User: The target is a DUF771 domain-containing protein from Lactiplantibacillus pentosus: MSDTILIRHEAPKGFRFISEEEYERFQAWQQVQRGICTWKLKDLAKYKYGTKSTERASRYLIKHRSDLDVEQGGFIDYANTHNGWQIPAADMVDYLLSHPD
The starting binder is a nanobody: QVQLVESGGGLVQAGGSLRLSCAASRRIPLTYTLAWFRQAPGKEREFVAKINNWGGSTTYGDSVKGRFTISRDNAEYLVYLQMDSLKPEDTAVYYCAAGHGYDLDSRPESYKYWGQGTQVTVSS

Computed backbone of the complex, before any changes:
Amino acid sequence: MSDTILIRHEAPKGFRFISEEEYERFQAWQQVQRGICTWKLKDLAKYKYGTKSTERASRYLIKHRSDLDVEQGGFIDYANTHNGWQIPAADMVDYLLSHPD
Amino acid sequence: QVQLVESGGGLVQAGGSLRLSCAASRRIPLTYTLAWFRQAPGKEREFVAKINNWGGSTTYGDSVKGRFTISRDNAEYLVYLQMDSLKPEDTAVYYCAAGHGYDLDSRPESYKYWGQGTQVTVSS
Repeated sequence: MSDTILIRHEAPKGFRFISEEEYERFQAWQQVQRGICTWKLKDLAKYKYGTKSTERASRYLIKHRSDLDVEQGGFIDYANTHNGWQIPAADMVDYLLSHPD
Repeated sequence: QVQLVESGGGLVQAGGSLRLSCAASRRIPLTYTLAWFRQAPGKEREFVAKINNWGGSTTYGDSVKGRFTISRDNAEYLVYLQMDSLKPEDTAVYYCAAGHGYDLDSRPESYKYWGQGTQVTVSS
């Protein structure tokens, strides 16, 4: 007597499977489209560099402080980062388009 | 630092129109609220209009609703106040203001950056 159960891995008609990572990226994209999305440093690192490591993202923010600091007319509060970075996603995406390095 | 410079003020007869402009020294991020205030002689500074830079939602003071329109041009770093059906009571110095926050209130204290103002005088 067989104890094996065969499970089909086909999506129902009109649907498709996506990975949890793809779904998370889609959800992040939706939040940016809705306009009010605040990134942590890890979100910038994942968006810009595709990595969990935040070192490059941190260096980028420090390099670009003169443009990005709220005290200089930017949109990131550099003075109060002890609870982590608070990065408005829409402004950040727009800035990255013109300042890739 | 954001520097704001107003222009377009002047003398106009009651019932007339003026368009004020406010030039910013740099792009104003989407996380900012832009506003116009005014101050008549002997009175406190009065909220006129604000615009949410993100979605473009506008709010107006009761005394100017239906007559004034705030707008902006992100490509040129400009904020406008179109003033129609002007009344002598609209005579004031008009100030452009900007502050960090998606939806700042109508209090002047909420705005960090201010222009020096432009005079609007409406003759009867």
Where do they meet?

Expert: All structures and changes in binding here are computed, not measured. The site spans target loop residues G35, I36, V70 to F75 and P88, and helical residues V32, Q33, A90, D91 and D94. The nanobody, numbered sequentially along its chain, lays CDR1 across target G73 to F75 and the acidic D91 and D94. CDR2 meets target G35 and A90, while CDR3 reaches V70 and E71.

User: Binder P29, in CDR1, rests against target G74 and F75. Which direction does affinity move with P29G?

Expert: Downward, by prediction, and the mutant has no reliable placement on the target. Glycine probably gives up both the ring's contact surface and its stiffening of the loop. The starting design remains the parent sequence.

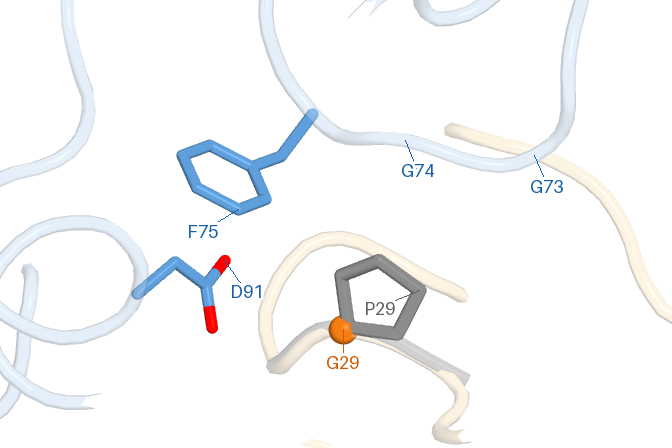
P29G near target G74, F75 and D91, with the old side chain in gray, the new in orange and target residues in blue. Throughout, dashed lines are the polar contacts of just the one model drawn; a bond that most other predictions lack is treated as absent in the text.

User: Y32, in CDR1, lies against target G73 and hydrogen-bonds to the backbone of G74. Does Y32R outperform the parent sequence at binding?

Expert: No, it is predicted to underperform greatly, with no dependable bound structure. Flexible, charged arginine may be a poor substitute for a flat ring against this glycine-rich loop.

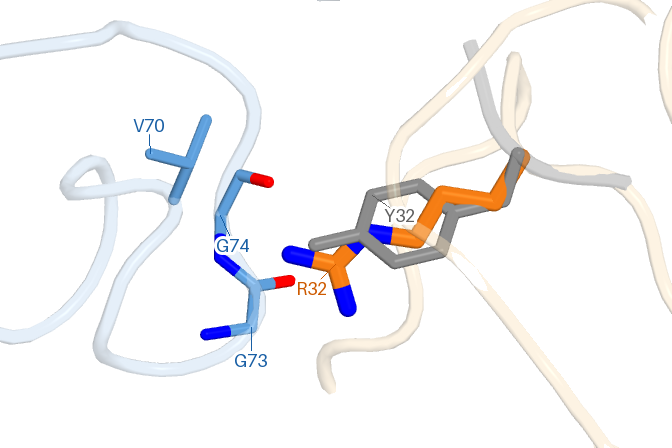
Y32R overlaid on the parent pose, near target V70, G73 and G74.

User: R27, also in CDR1, forms salt bridges with target D91 and D94. How does R27M/Y32F, which also alters that tyrosine, change affinity?

Expert: It probably lowers it sharply, and the predicted placement is uncertain. Methionine lacks the charge and phenylalanine the hydroxyl, so either loss could be responsible.

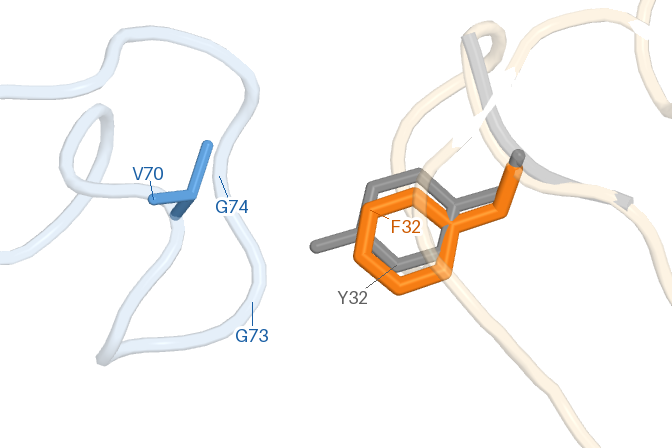
Y32F overlaid on the parent pose, near target V70, G73 and G74.

User: L30 in CDR1 touches target A90 and D91, with a backbone hydrogen bond to D91. W54 in CDR2 sits against target G35 and A90. Is the effect of L30K/W54F positive, negative or null?

Expert: Positive, as predicted, so this becomes the parent sequence. K30 keeps the D91 contacts and adds a salt bridge to target D94, while F54 only grazes target G35, I36 and A90. Binder R26 loses its hydrogen bonds to the target backbone, P29 leaves target G74, and framework E76 comes near the like-charged target D94. Lysine plausibly suits the acidic helix, but neither mutation can be credited alone.

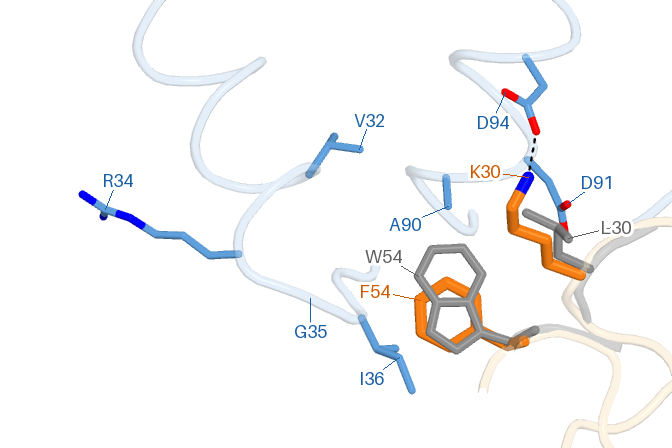
L30K/W54F near target G35, I36, A90, D91 and D94.

User: R26 in CDR1 now just brushes target D67, Q72 and G73, and Y102 in CDR3 skims target I36 and P88. Does R26L/Y102L make the binder stick better?

Expert: No, predicted binding is much worse, and no convincing complex emerges. Such light contacts do not explain so large a loss.

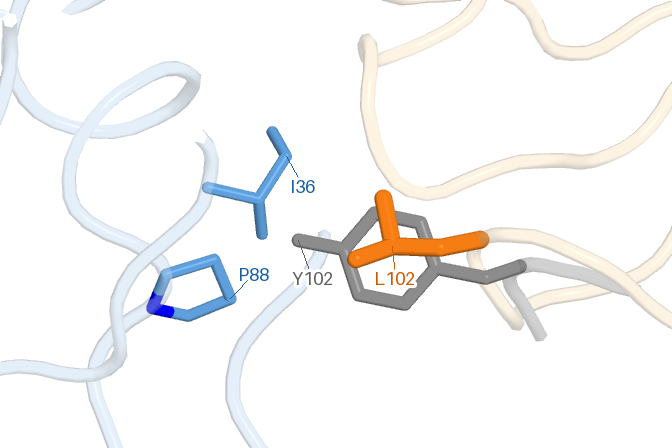
Y102L near target I36 and P88.

User: K112 in CDR3 forms a salt bridge with target E71 and hydrogen-bonds to its backbone. Which way does affinity move with K112R?

Expert: Steeply downward in the prediction, leaving the binder's position unresolved. The charge is preserved, so arginine's larger, flatter tip may not fit where lysine's does.

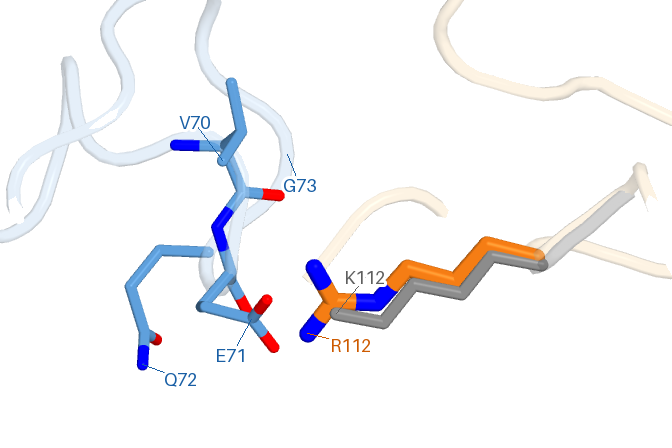
K112R overlaid on the parent pose, near target V70 to G73.

User: Binder R27 now makes only glancing contact with target D94, as F54 does with target G35, I36 and A90. Does R27K/F54W outperform the parent sequence?

Expert: No, it is expected to bind far less well, and has no trustworthy pose. Restoring tryptophan might crowd the site, but the accompanying lysine could equally be the cause.

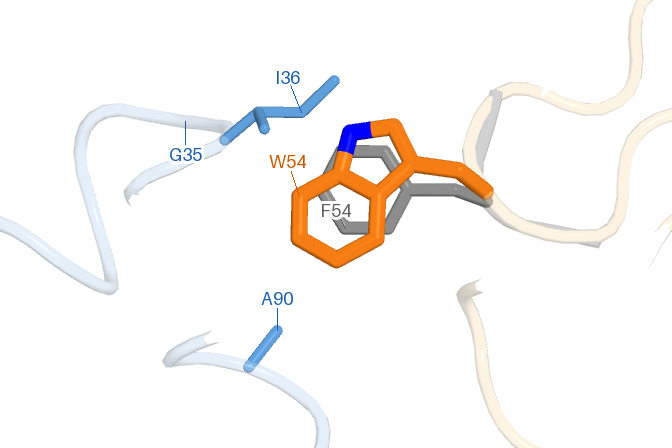
F54W overlaid on the parent pose, near target G35, I36 and A90.

User: Binder Y32 rests on target G73 and hydrogen-bonds to the backbone of G73 and G74, while K112 pairs with target E71. How does Y32A/K112R change affinity?

Expert: It is predicted to lower it greatly, with no clear binding arrangement. K112R alone already does that, so alanine's share cannot be judged.

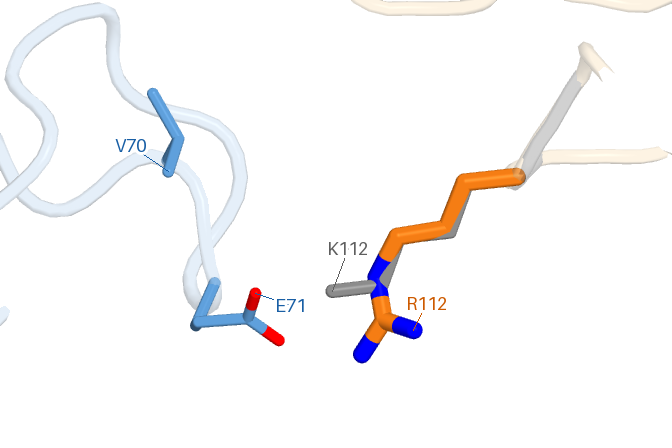
K112R from the double mutant, overlaid on the parent pose near target V70 and E71.

User: Y113 in CDR3 lies on target G73 and hydrogen-bonds to its backbone, and binder F54 grazes target G35, I36 and A90. Is the effect of F54P/Y113H positive, negative or null?

Expert: Negative, by prediction. P54 makes no lasting contact, H113 scarcely reaches G73, and binder K112 loses its hydrogen bond to target E71. The smaller side chains probably cover the surface less well, though their effects cannot be separated.

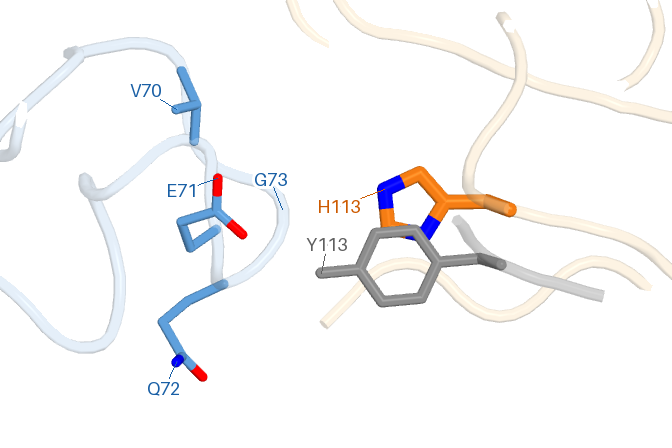
Y113H near target V70 to G73.

User: Binder K30 contacts target D91 and pairs with D94, while Y113 holds target G73. Does K30Q/Y113W improve binding?

Expert: No, predicted binding stays roughly where it was, and the parent sequence is kept. Q30 retains the D91 contacts without the salt bridge, and W113 only brushes target E71 to G73. Other shifts may compensate: binder R26 regains its hydrogen bonds, P29 returns to target G74, and binder E76 leaves D94.

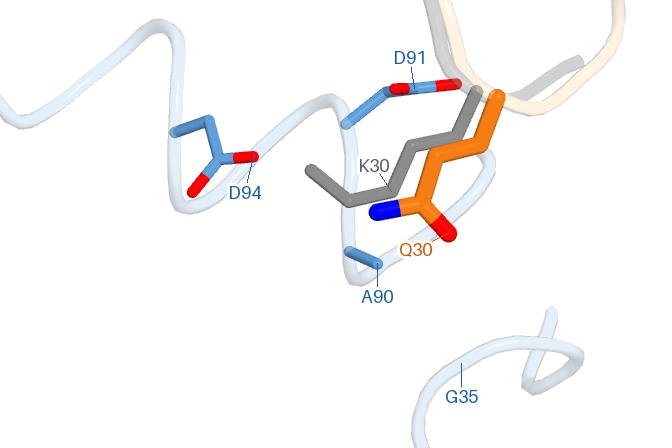
K30Q near target G35, A90, D91 and D94.

User: Binder P29 leans on target F75, and Y102 lightly touches target I36 and P88. Which direction does affinity move with P29L/Y102Q?

Expert: Far downward, as computed, with no settled pose. Both positions also change in earlier losing mutants, so proline's shape and tyrosine's ring may each matter.

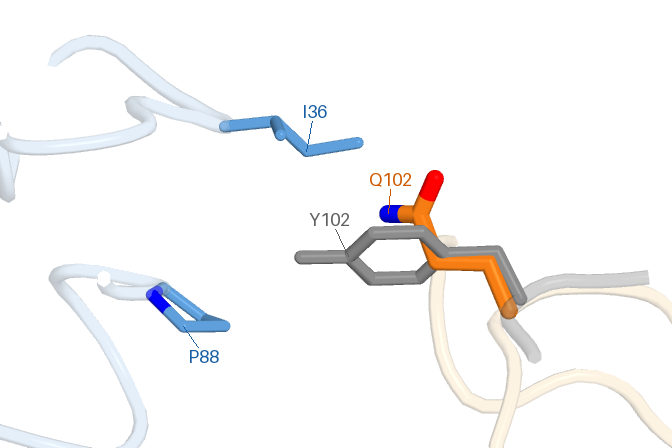
Y102Q overlaid on the parent pose, near target I36 and P88.

User: T31 in CDR1 sits against target P88 and hydrogen-bonds to target D91 through both backbone and side chain. Does T31G outperform the parent sequence?

Expert: No, it is predicted to underperform. G31 keeps only the backbone bond. Losing the hydroxyl and the P88 contact likely outweighs the contacts regained by binder R26 and P29.

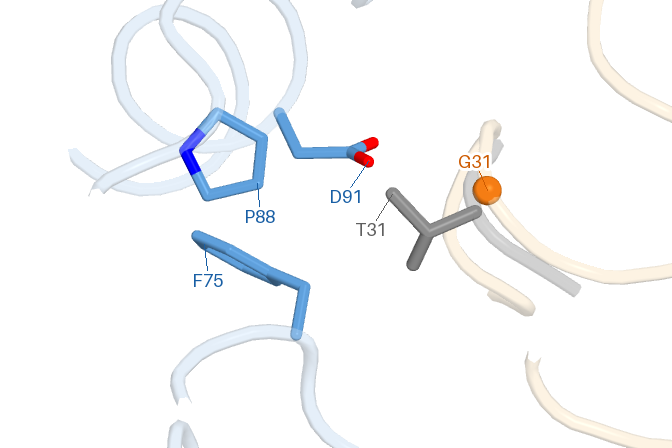
T31G near target F75, P88 and D91.

User: How does T31S, at that same contact with target P88 and D91, change affinity?

Expert: It is predicted to raise it, and T31S joins the parent sequence. Serine keeps both hydrogen bonds and the P88 contact. Binder F54 settles onto target A90, binder R26 and H100 bond to the backbone of target Q72 and F75 respectively, and binder E76 moves away from target D94. Binder Y32 and K112 each give up some contact. Dropping the methyl while keeping the hydroxyl may let the loops seat better.

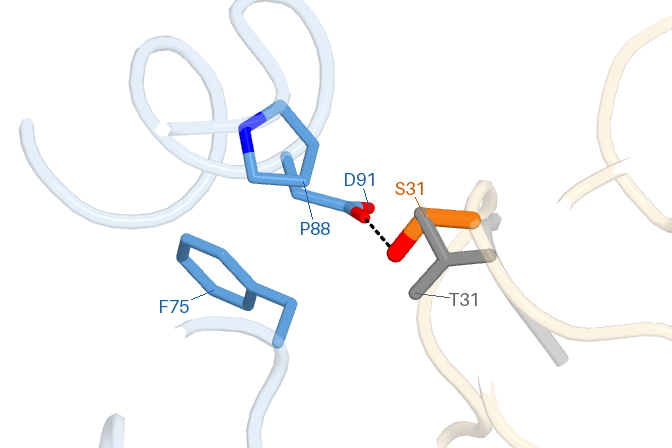
T31S near target F75, P88 and D91.

User: Binder R27 now hardly reaches target D91 and D94. Is the effect of R27G positive, negative or null?

Expert: The predicted effect is negative, and G27 has no stable contact. Arginine may attract the acidic helix even from a distance, or glycine may loosen CDR1.

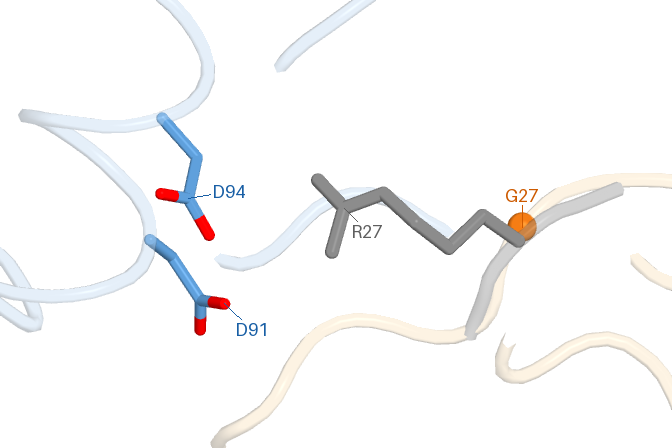
R27G near target D91 and D94.

User: Binder K30 pairs with target D94, S31 touches target P88, and both hydrogen-bond to target D91. Does K30N/S31Y make the binder stick better?

Expert: No, modelled binding is far worse, with no credible placement. Tyrosine is probably too bulky for serine's spot, although asparagine also removes a charge.

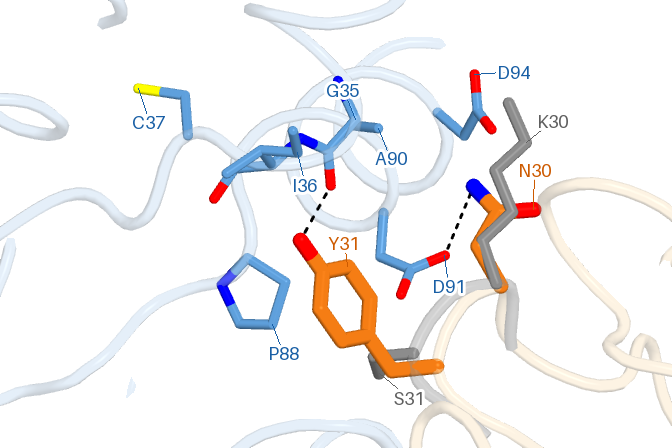
K30N/S31Y near target I36, P88, A90, D91 and D94.

User: Binder Y32 now rests on target G74 and bonds to the backbone of G73 and G74, while K30 still pairs with target D94. Which way does affinity move with K30L/Y32A?

Expert: Sharply downward, by prediction. L30 lies against target A90 and D91 and keeps its backbone bond, but has no salt bridge. A32 makes no persistent contact, and binder H100 loses its bond to target F75. Since leucine is tolerated in the starting design, the missing tyrosine is the likelier cause, though it is not isolated.

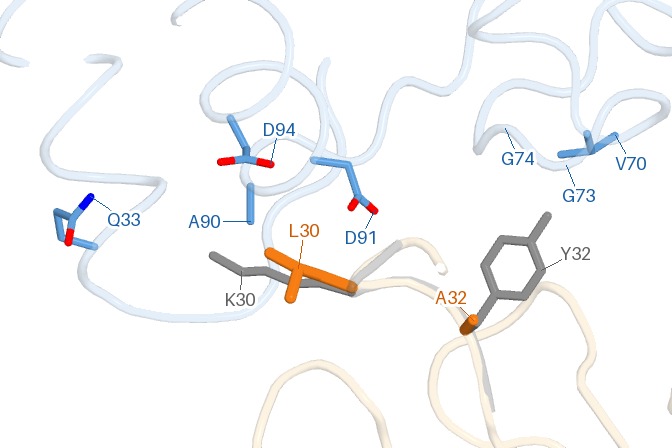
K30L/Y32A near target G73, G74, A90, D91 and D94.

User: Binder R26 touches target G73 and bonds to the backbone of Q72, whereas G55 in CDR2 has no consistent contact. Does R26K/G55D outperform the parent sequence?

Expert: Yes, it is predicted to, and both mutations are kept. K26 only skims Q72 and G73, and D55 finds no regular partner, but binder K30 gains a hydrogen bond to target Q33. The benefit may be indirect, as the mutated residues' own contacts do not explain it.

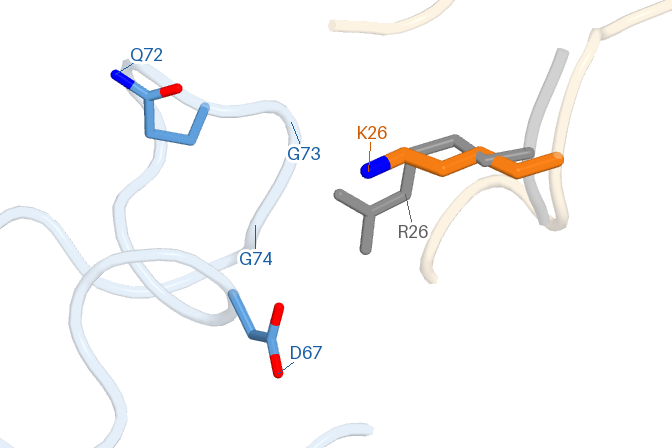
R26K near target D67, Q72, G73 and G74.

User: Which design is best overall?

Expert: R26K/L30K/T31S/W54F/G55D is predicted to bind far better than the start, with moderate confidence in its modelled interface. Its sequence is: QVQLVESGGGLVQAGGSLRLSCAASKRIPKSYTLAWFRQAPGKEREFVAKINNFDGSTTYGDSVKGRFTISRDNAEYLVYLQMDSLKPEDTAVYYCAAGHGYDLDSRPESYKYWGQGTQVTVSS

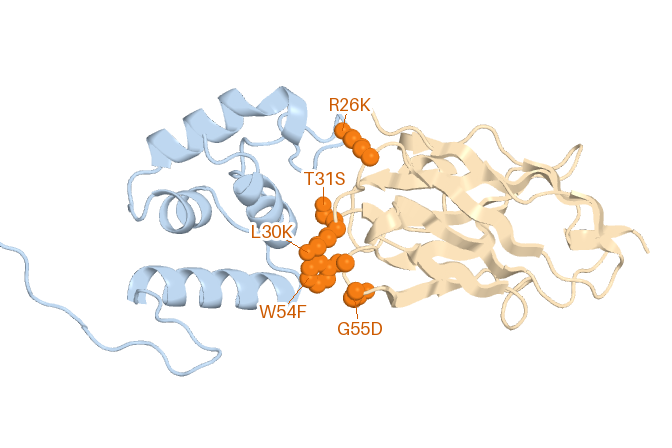
The final complex, with the target pale blue, the binder pale orange and side chains that differ from the start as orange spheres.

User: What does this target want from a binder?

Expert: The predictions favor a CDR1 that spans the target's acidic helix and glycine-rich loop. That means rigid P29 against target F75, a small hydroxyl at binder position 31 for target D91 and P88, and Y32 bonding to the backbone of target G73 and G74. Binder K30 suits target Q33, D91 and D94, although one double mutant fares about as well without its charge.

Around that core, the favored design places aromatic residues: F54 on target G35, I36 and A90, H100 on target V70 and F75, Y102 on target I36, and Y113 on target G73. Opposite target E71, lysine is strongly preferred to arginine at binder position 112.

The predictions argue against glycine at binder positions 27, 29 and 31, and against arginine at 32. Less directly, the paired mutations warn against other replacements of Y32, bulk at 31 and removing the ring of Y102.